# Nanobody designs against DNAJC24

The target is DNAJC24 isoform 5 from Catarrhini, possibly a single domain of it.

Target sequence: MMAVEQMPKKDWYSILGADPSANISDLKQKYQKLILMYHPDKQSTDVPAGTVEECVQKFIEIDQAWKILGNEETKREYDLQRCGS

Starting nanobody, numbered sequentially along its chain: EVQLVESGGGLVQAGGSLRLFCAASGFTVSDVAIAWLRQAPGKRREWVALILRSGRTYYADSVKDRFTISRDNAKNTVSLQMNSLKPEDTAIYFCARLSLYEGILWGQGTQVTVSS

Folding the sequences together gives this model.
């Protein structure tokens, strides 16, 4: 039996750990907490279970989510596309 | 103003070398973490190398031992020495400042094409 590994769909709200009904102020707080958690300069010698690569990739994903959800126009466009799919 | 500008890209034969430069304006490169990333056609942007404020460096497994990231504080630049280039290294290469409060500042990118 062959397993097909599926890449998870990107859901920018779930990347920020936020409810889709969250306003931009709440989204900003989620973003700021995650950025601090994954910023490479903020990693101690006790690296999270992942690698440095994983932390950098998470940081980039969090920034990408914020570029969409942190602007009212791009968030509106994303929300429309998300609902229509 | 505050910006990053990449240079040094070009066409190179497989096995060859290139050195990319990332010039910073409006901030000091030694005060922040700087990364190199690359994006091949139709693919997601992927991380290549990182230099921390401390000067400590990290590399993606795909480029380890072939690429070297370094910082020149006098010129306010970060560079990426790329040796033993392969066709799969073909991509647009970006430098990025990883900031706690301002997100990621990207350069415009520089094209690297490795022919077989």
């Amino acid at each position: 039996m062959m397993a097909v590994e599926q890449m998870p769909k990107k859901d920018w709200y779930s990347i920020l750990g936020a409810d889709p009904s969250a306003n931009i102020s709440d989204l900003k707080q989620k973003y700021q907490k995650l950025i601090l958690m994954y910023h490479p300069d903020k990693q101690s010698t006790d690296v999270p279970a992942g690698t440095v690569e994983e932390c950098v990739q998470k940081f980039i994903e969090i920034d990408q989510a914020w570029k969409i959800l942190g602007n009212e126009e791009t968030k509106r466009e994303y929300d429309l596309q998300r609902c229509g799919s | 103003e505050v910006q990053l500008v990449e240079s040094g890209g070009g066409l190179v034969q497989a096995g060859g070398s290139l050195r990319l430069f990332c010039a910073a304006s409006g901030f000091t490169v030694s005060d922040v973490a700087i990364a190199w990333l690359r994006q091949a056609p139709g693919k997601r942007r992927e991380w290549v190398a990182l230099i921390l404020r401390s000067g400590r460096t990290y590399y993606a497994d795909s480029v380890k031992d072939r690429f070297t990231i370094s910082r020149d504080n006098a010129k306010n630049t970060v560079s990426l020495q790329m040796n033993s280039l392969k066709p799969e290294d073909t991509a647009i290469y970006f430098c990025a400042r990883l900031s706690l409060y301002e997100g990621i500042l990207w350069g415009q990118g520089t094209q690297v094409t490795v022919s077989s």

All structures and binding effects described here are computed predictions, not laboratory measurements.

## Design 1: V32A, L98F, S99H and I104E

Together, V32A, L98F, S99H and I104E are predicted to weaken binding sharply, leaving no reliable pose. In the starting nanobody's CDR3, Leu98 rests on target Pro40 and Phe59, and Ile104 on target Phe59, Ile60 and Asp63. Glu104 would put a negative charge beside that aspartate, a plausible but unproven culprit. The starting sequence remains the working design.

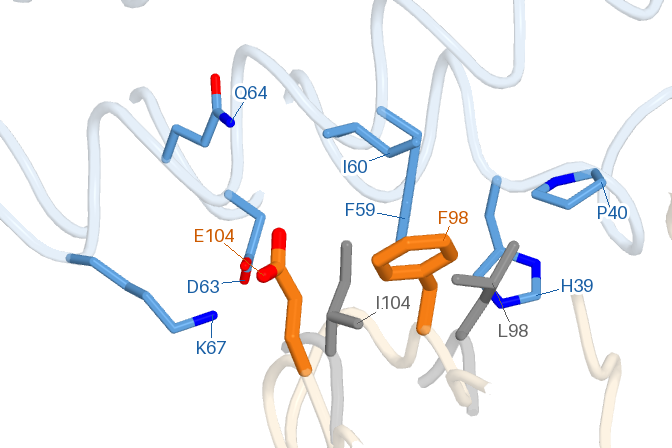
L98F and I104E laid onto the earlier pose near target Pro40, Phe59, Ile60 and Asp63, with old side chains gray, new ones orange and target residues blue. Each close-up shows one of several predicted models, with close polar atoms joined by dashes; the text follows the consensus of the predictions, so the two can differ.

## Design 2: Y58E

Y58E, in CDR2, is predicted to be neutral and is not kept. Glutamate lies against target Val52 as tyrosine does, so this contact seems not to need a ring.

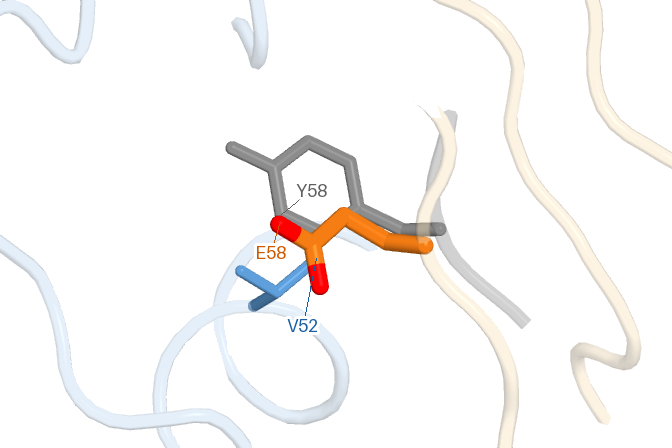
Y58E beside target Val52.

## Design 3: R53H and I104V

With R53H and I104V, the nanobody is predicted to bind better and becomes the working design. In CDR2, His53 touches and hydrogen-bonds to target Asp41, as Arg53 did. Val104 keeps isoleucine's packing and backbone hydrogen bond to target Asp63, and adds a backbone bond to target Lys67. Binder Leu98 also reaches target Val56. The smaller valine may let CDR3 settle closer, though this design cannot separate the changes.

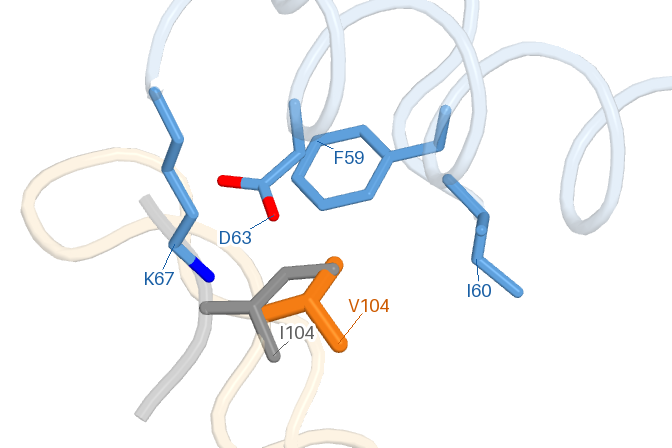
I104V with target Phe59, Ile60, Asp63 and Lys67.

## Design 4: S99M and L100F

The CDR3 pair S99M and L100F is predicted to weaken binding and is dropped. Position 99 stays at the fringe of the interface. Leu100 lies across target Ile35, Leu36, His39 and Lys42, whereas Phe100 packs only against Leu36, with a backbone hydrogen bond to His39. A rigid ring may follow this surface less well.

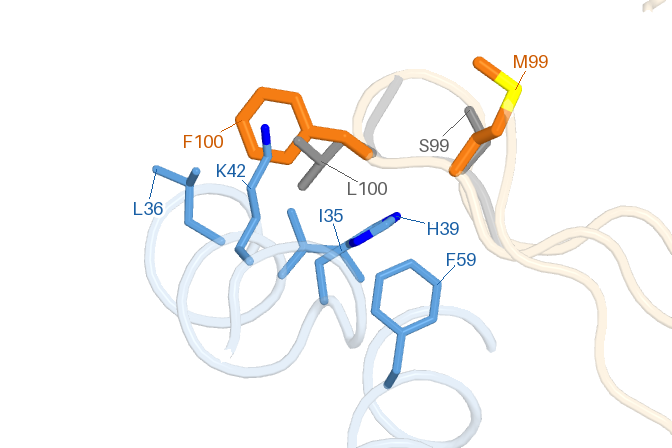
L100F and S99M near target Ile35, Leu36, His39, Lys42 and Phe59.

## Design 5: Y59L and V104N

Combining Y59L and V104N is predicted to be strongly deleterious, with no dependable placement on the target. Binder Tyr59 only grazes target Ala49, so suspicion falls on Asn104, which would bring a polar amide against the hydrophobic Phe59 and Ile60 of the target. Neither change is kept.

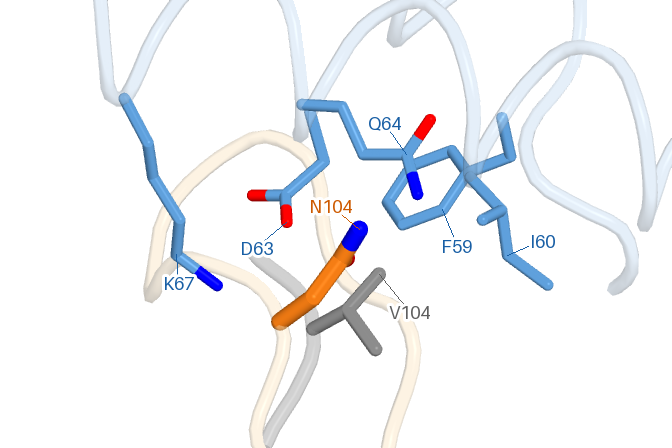
V104N laid onto the earlier pose, near target Phe59, Ile60, Asp63 and Lys67.

## Design 6: L52R

L52R is predicted to strengthen binding and joins the working design. In CDR2, Leu52 simply rests on target Pro40 and Asp41. Arginine keeps those contacts, extends to target Gln43, and hydrogen-bonds to the backbone of target Pro40, Gln43 and Ser44. Its guanidinium group suits the carbonyls exposed where a helix gives way to a loop, which probably explains the gain.

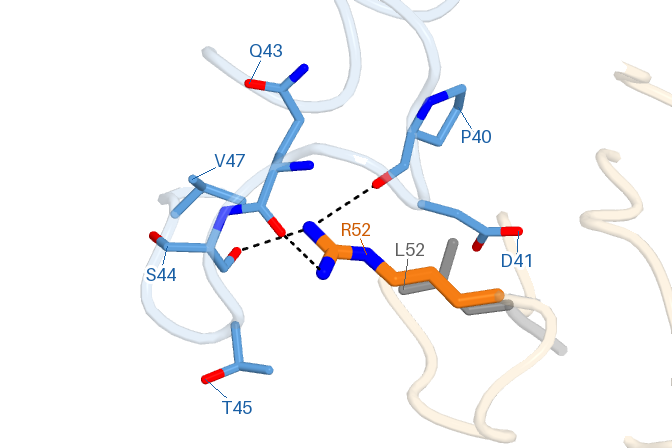
L52R with target Pro40, Asp41, Gln43 and Ser44.

## Design 7: R52H and G103N

The design carrying R52H and G103N is expected to be a much weaker binder and is set aside. No trustworthy pose emerges. Histidine is probably too short to reproduce Arg52's bonds to the target backbone. Binder Gly103 makes little contact, but replacing it could also restrict the shape of CDR3.

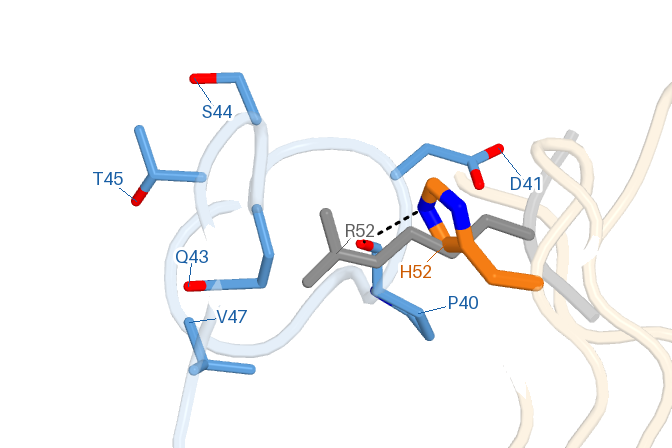
R52H near target Pro40, Gln43 and Ser44.

## Design 8: R52M, R56V, S99N and V104Y

R52M, R56V, S99N and V104Y together are predicted to weaken binding severely, so none is retained. The complex is too uncertain to read. Methionine and valine cannot supply the side-chain hydrogen bonds that binder Arg52 and Arg56 make to the target backbone, the latter at Thr45. Tyr104 may also crowd a site that valine fits.

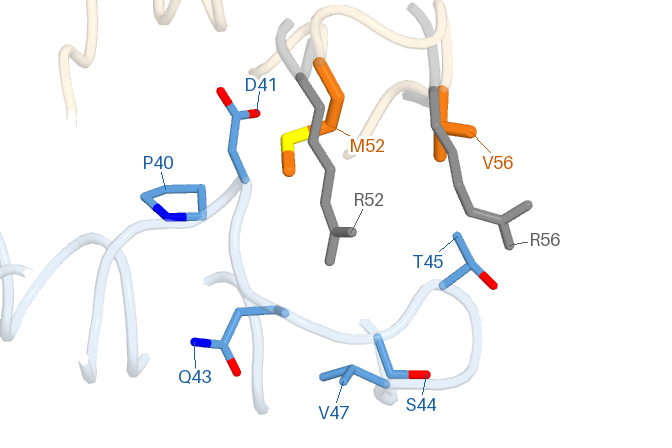
R52M and R56V near target Pro40, Gln43, Ser44 and Thr45.

## Design 9: L50P, Y58W, L98W and S99N

With L50P, Y58W, L98W and S99N, the nanobody is predicted to bind far worse and has no settled pose. Binder Leu50 and Leu98 both cover target Pro40. Proline could distort the strand at 50, and tryptophan may be too large at 98. Trp58 also lacks the hydroxyl with which Tyr58 presumably bonds to the backbone of target Thr45. The working design stands.

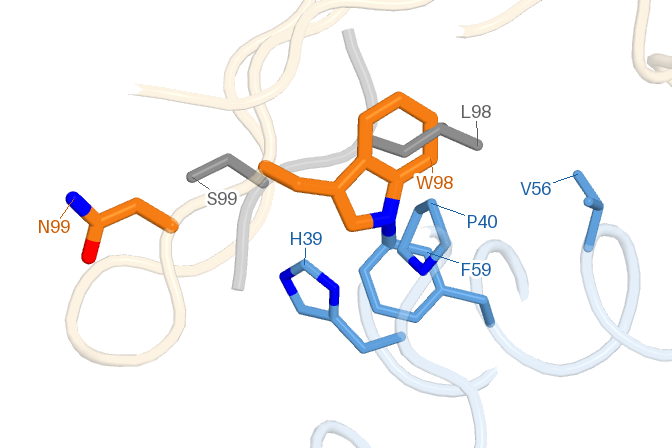
L98W and S99N near target His39, Pro40, Val56 and Phe59.

## Design 10: R56K and S99D

R56K with S99D is predicted to be neutral, and the pair is not adopted. Lys56 gives up arginine's hydrogen bond and packing at target Thr45, while Asp99 stays as peripheral as serine. The bond to Thr45 therefore looks dispensable.

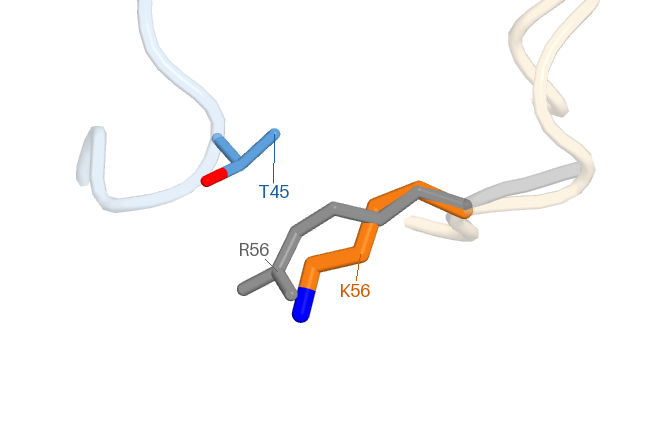
R56K beside target Thr45.

## Design 11: L50Q

On its own, L50Q is predicted to be strongly deleterious. Leucine sits against target Pro40 and Val52, which glutamine only brushes. Binder Ala33 and Leu100 pick up contacts, but framework Leu37 loses target Ile60 and Arg52 loses its packing on target Asp41. A polar amide apparently cannot fill this hydrophobic spot, so Leu50 stays.

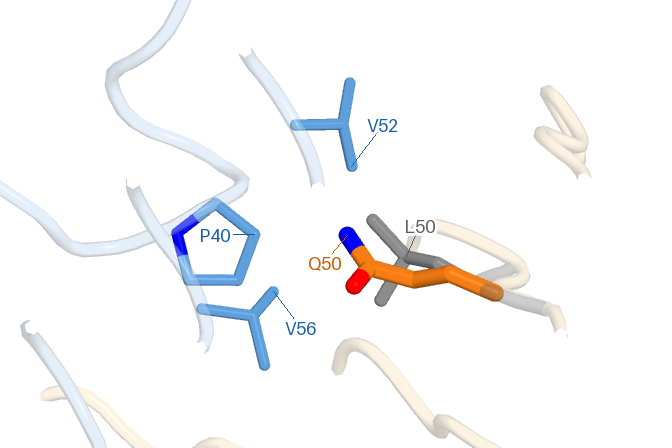
L50Q with target Pro40, Val52 and Val56.

## Design 12: H53R

The reversion H53R is predicted to leave binding about the same, and histidine stays. Arginine retains the backbone hydrogen bond to target Asp41 but not the packing. This hints that I104V mattered more in design 3, although position 52 has since changed.

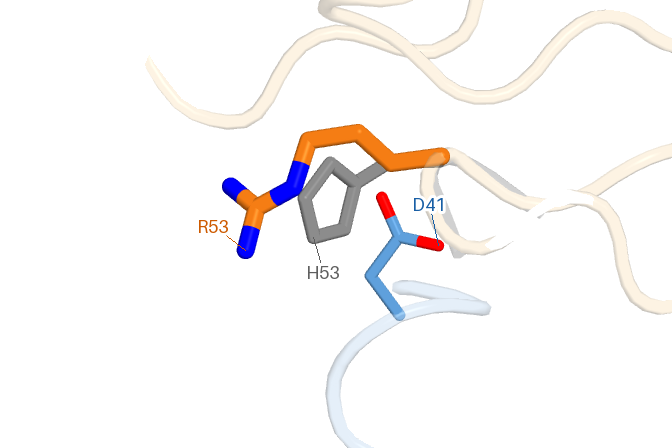
H53R beside target Asp41.

## Design 13: R56F, Y58H, S99D and L100M

The combination of R56F, Y58H, S99D and L100M is expected to be a stronger binder and becomes the working design. Phe56 and His58 both lie against target Thr45, without their predecessors' hydrogen bonds to its backbone, and His58 keeps target Val52. Met100 holds target Leu36 and His39 and trades Ile35 for Lys42, while Asp99 remains marginal.

Binder Arg52 shifts its packing from target Asp41 and Gln43 to Thr45, and Leu50 slips off target Val52. Closer packing around Thr45 and a flexible methionine may both help, but no single change can take the credit.

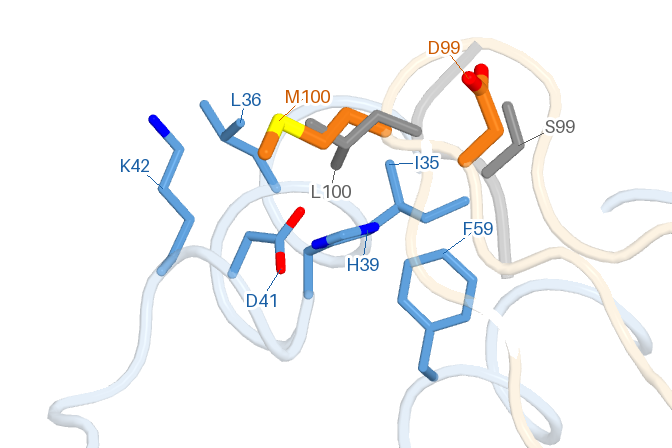
L100M and S99D with target Ile35, Leu36, His39, Lys42 and Phe59.

## Design 14: R52L, H58Y, M100I and V104I

Making R52L, H58Y, M100I and V104I is predicted to weaken binding greatly, and no credible pose remains. Leu52 forfeits arginine's hydrogen bonds, and branched Ile100 may fit target Leu36 and His39 poorly. Yet Leu52, Tyr58 and Ile104 all occur in the starting nanobody, so earlier contacts do not fully explain so large a loss. The changes are discarded.

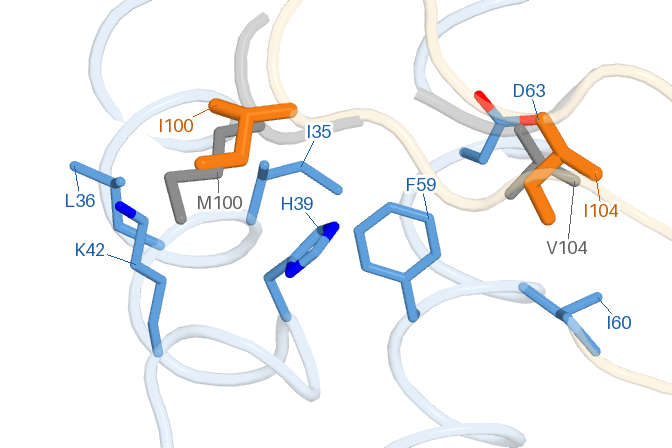
V104I and M100I near target Leu36, His39, Phe59, Ile60 and Asp63.

## Design 15: L98G and D99L

The nanobody with L98G and D99L is predicted to bind much worse and is not carried forward. Gly98 loses leucine's packing on target Pro40, Val56 and Phe59 and its backbone hydrogen bond to target His39, while Leu99 adds little. Binder His53 and Val104 also lose their bonds to target Asp41 and Lys67, respectively, and new contacts elsewhere do not compensate. Leu98 probably anchors CDR3.

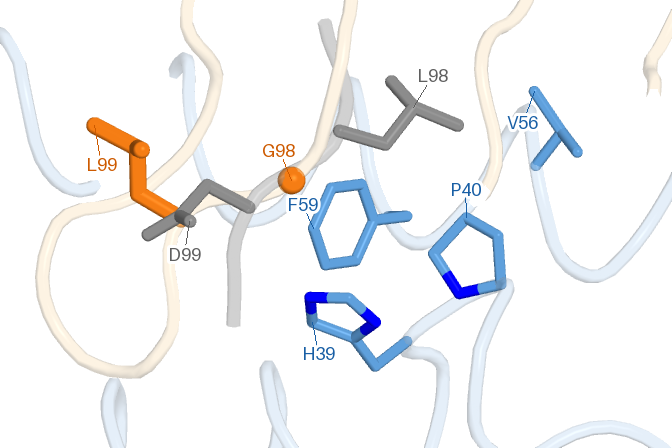
L98G and D99L with target His39, Pro40, Val56 and Phe59.

## Design 16: A33S, R52V, E102W and V104P

A33S, R52V, E102W and V104P are predicted to be highly deleterious as a set, leaving the pose unresolved. Binder Ala33 and Glu102 make only glancing contact. Val52 in the binder cannot replace arginine's bonds, and Pro104 lacks the backbone NH that may serve to bond to target Asp63. The working design is unchanged.

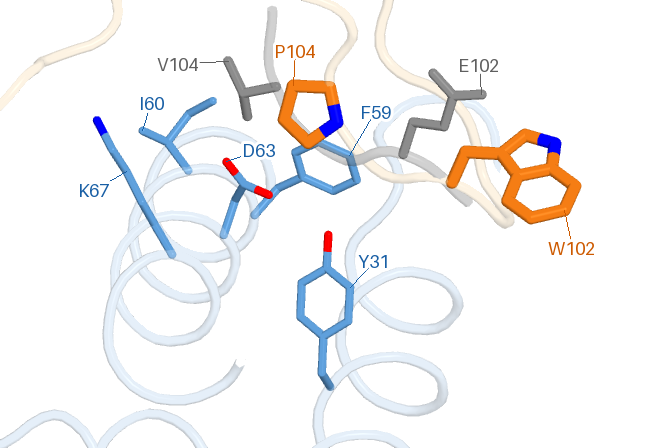
V104P and E102W near target Tyr31, Phe59, Ile60, Asp63 and Lys67.

## The final design

Design 13 is the best overall, with a confidently modelled interface, and is predicted to bind far better than the starting nanobody. It carries L52R, R53H, R56F, Y58H, S99D, L100M and I104V.

Final sequence: EVQLVESGGGLVQAGGSLRLFCAASGFTVSDVAIAWLRQAPGKRREWVALIRHSGFTHYADSVKDRFTISRDNAKNTVSLQMNSLKPEDTAIYFCARLDMYEGVLWGQGTQVTVSS

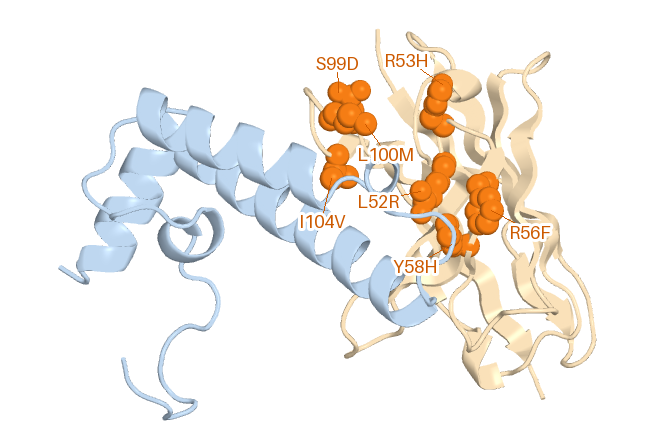
The whole final complex, with the target pale blue, the binder pale orange and side chains that differ from the start as orange spheres.

## What this target wants from a binder

The predictions favor aliphatic side chains on the target's hydrophobic surface: Leu50 on Pro40, Leu98 across Pro40, Val56 and Phe59, and Val104 on Phe59 and Ile60. Leucine or methionine at binder position 100 covers target Leu36 and His39. The nanobody's framework extends this surface, with Leu37 and Trp106 on target Ile60 and Trp47 along the helix bearing Val52 and Val56.

At binder position 52, they favor arginine, which reaches the backbone of target Pro40, Gln43 and Ser44. Positions 53, 56 and 58 are more permissive, with rings at 56 and 58 against target Thr45 in the best design. Position 99 makes little contact and accepts serine or aspartate.

The clearest thing to avoid is a polar replacement for Leu50, such as glutamine. The predictions also disfavor losing Arg52, glycine or large rings at 98, phenylalanine at 100, and polar, aromatic or proline residues at 104, though each of these appears only alongside other changes.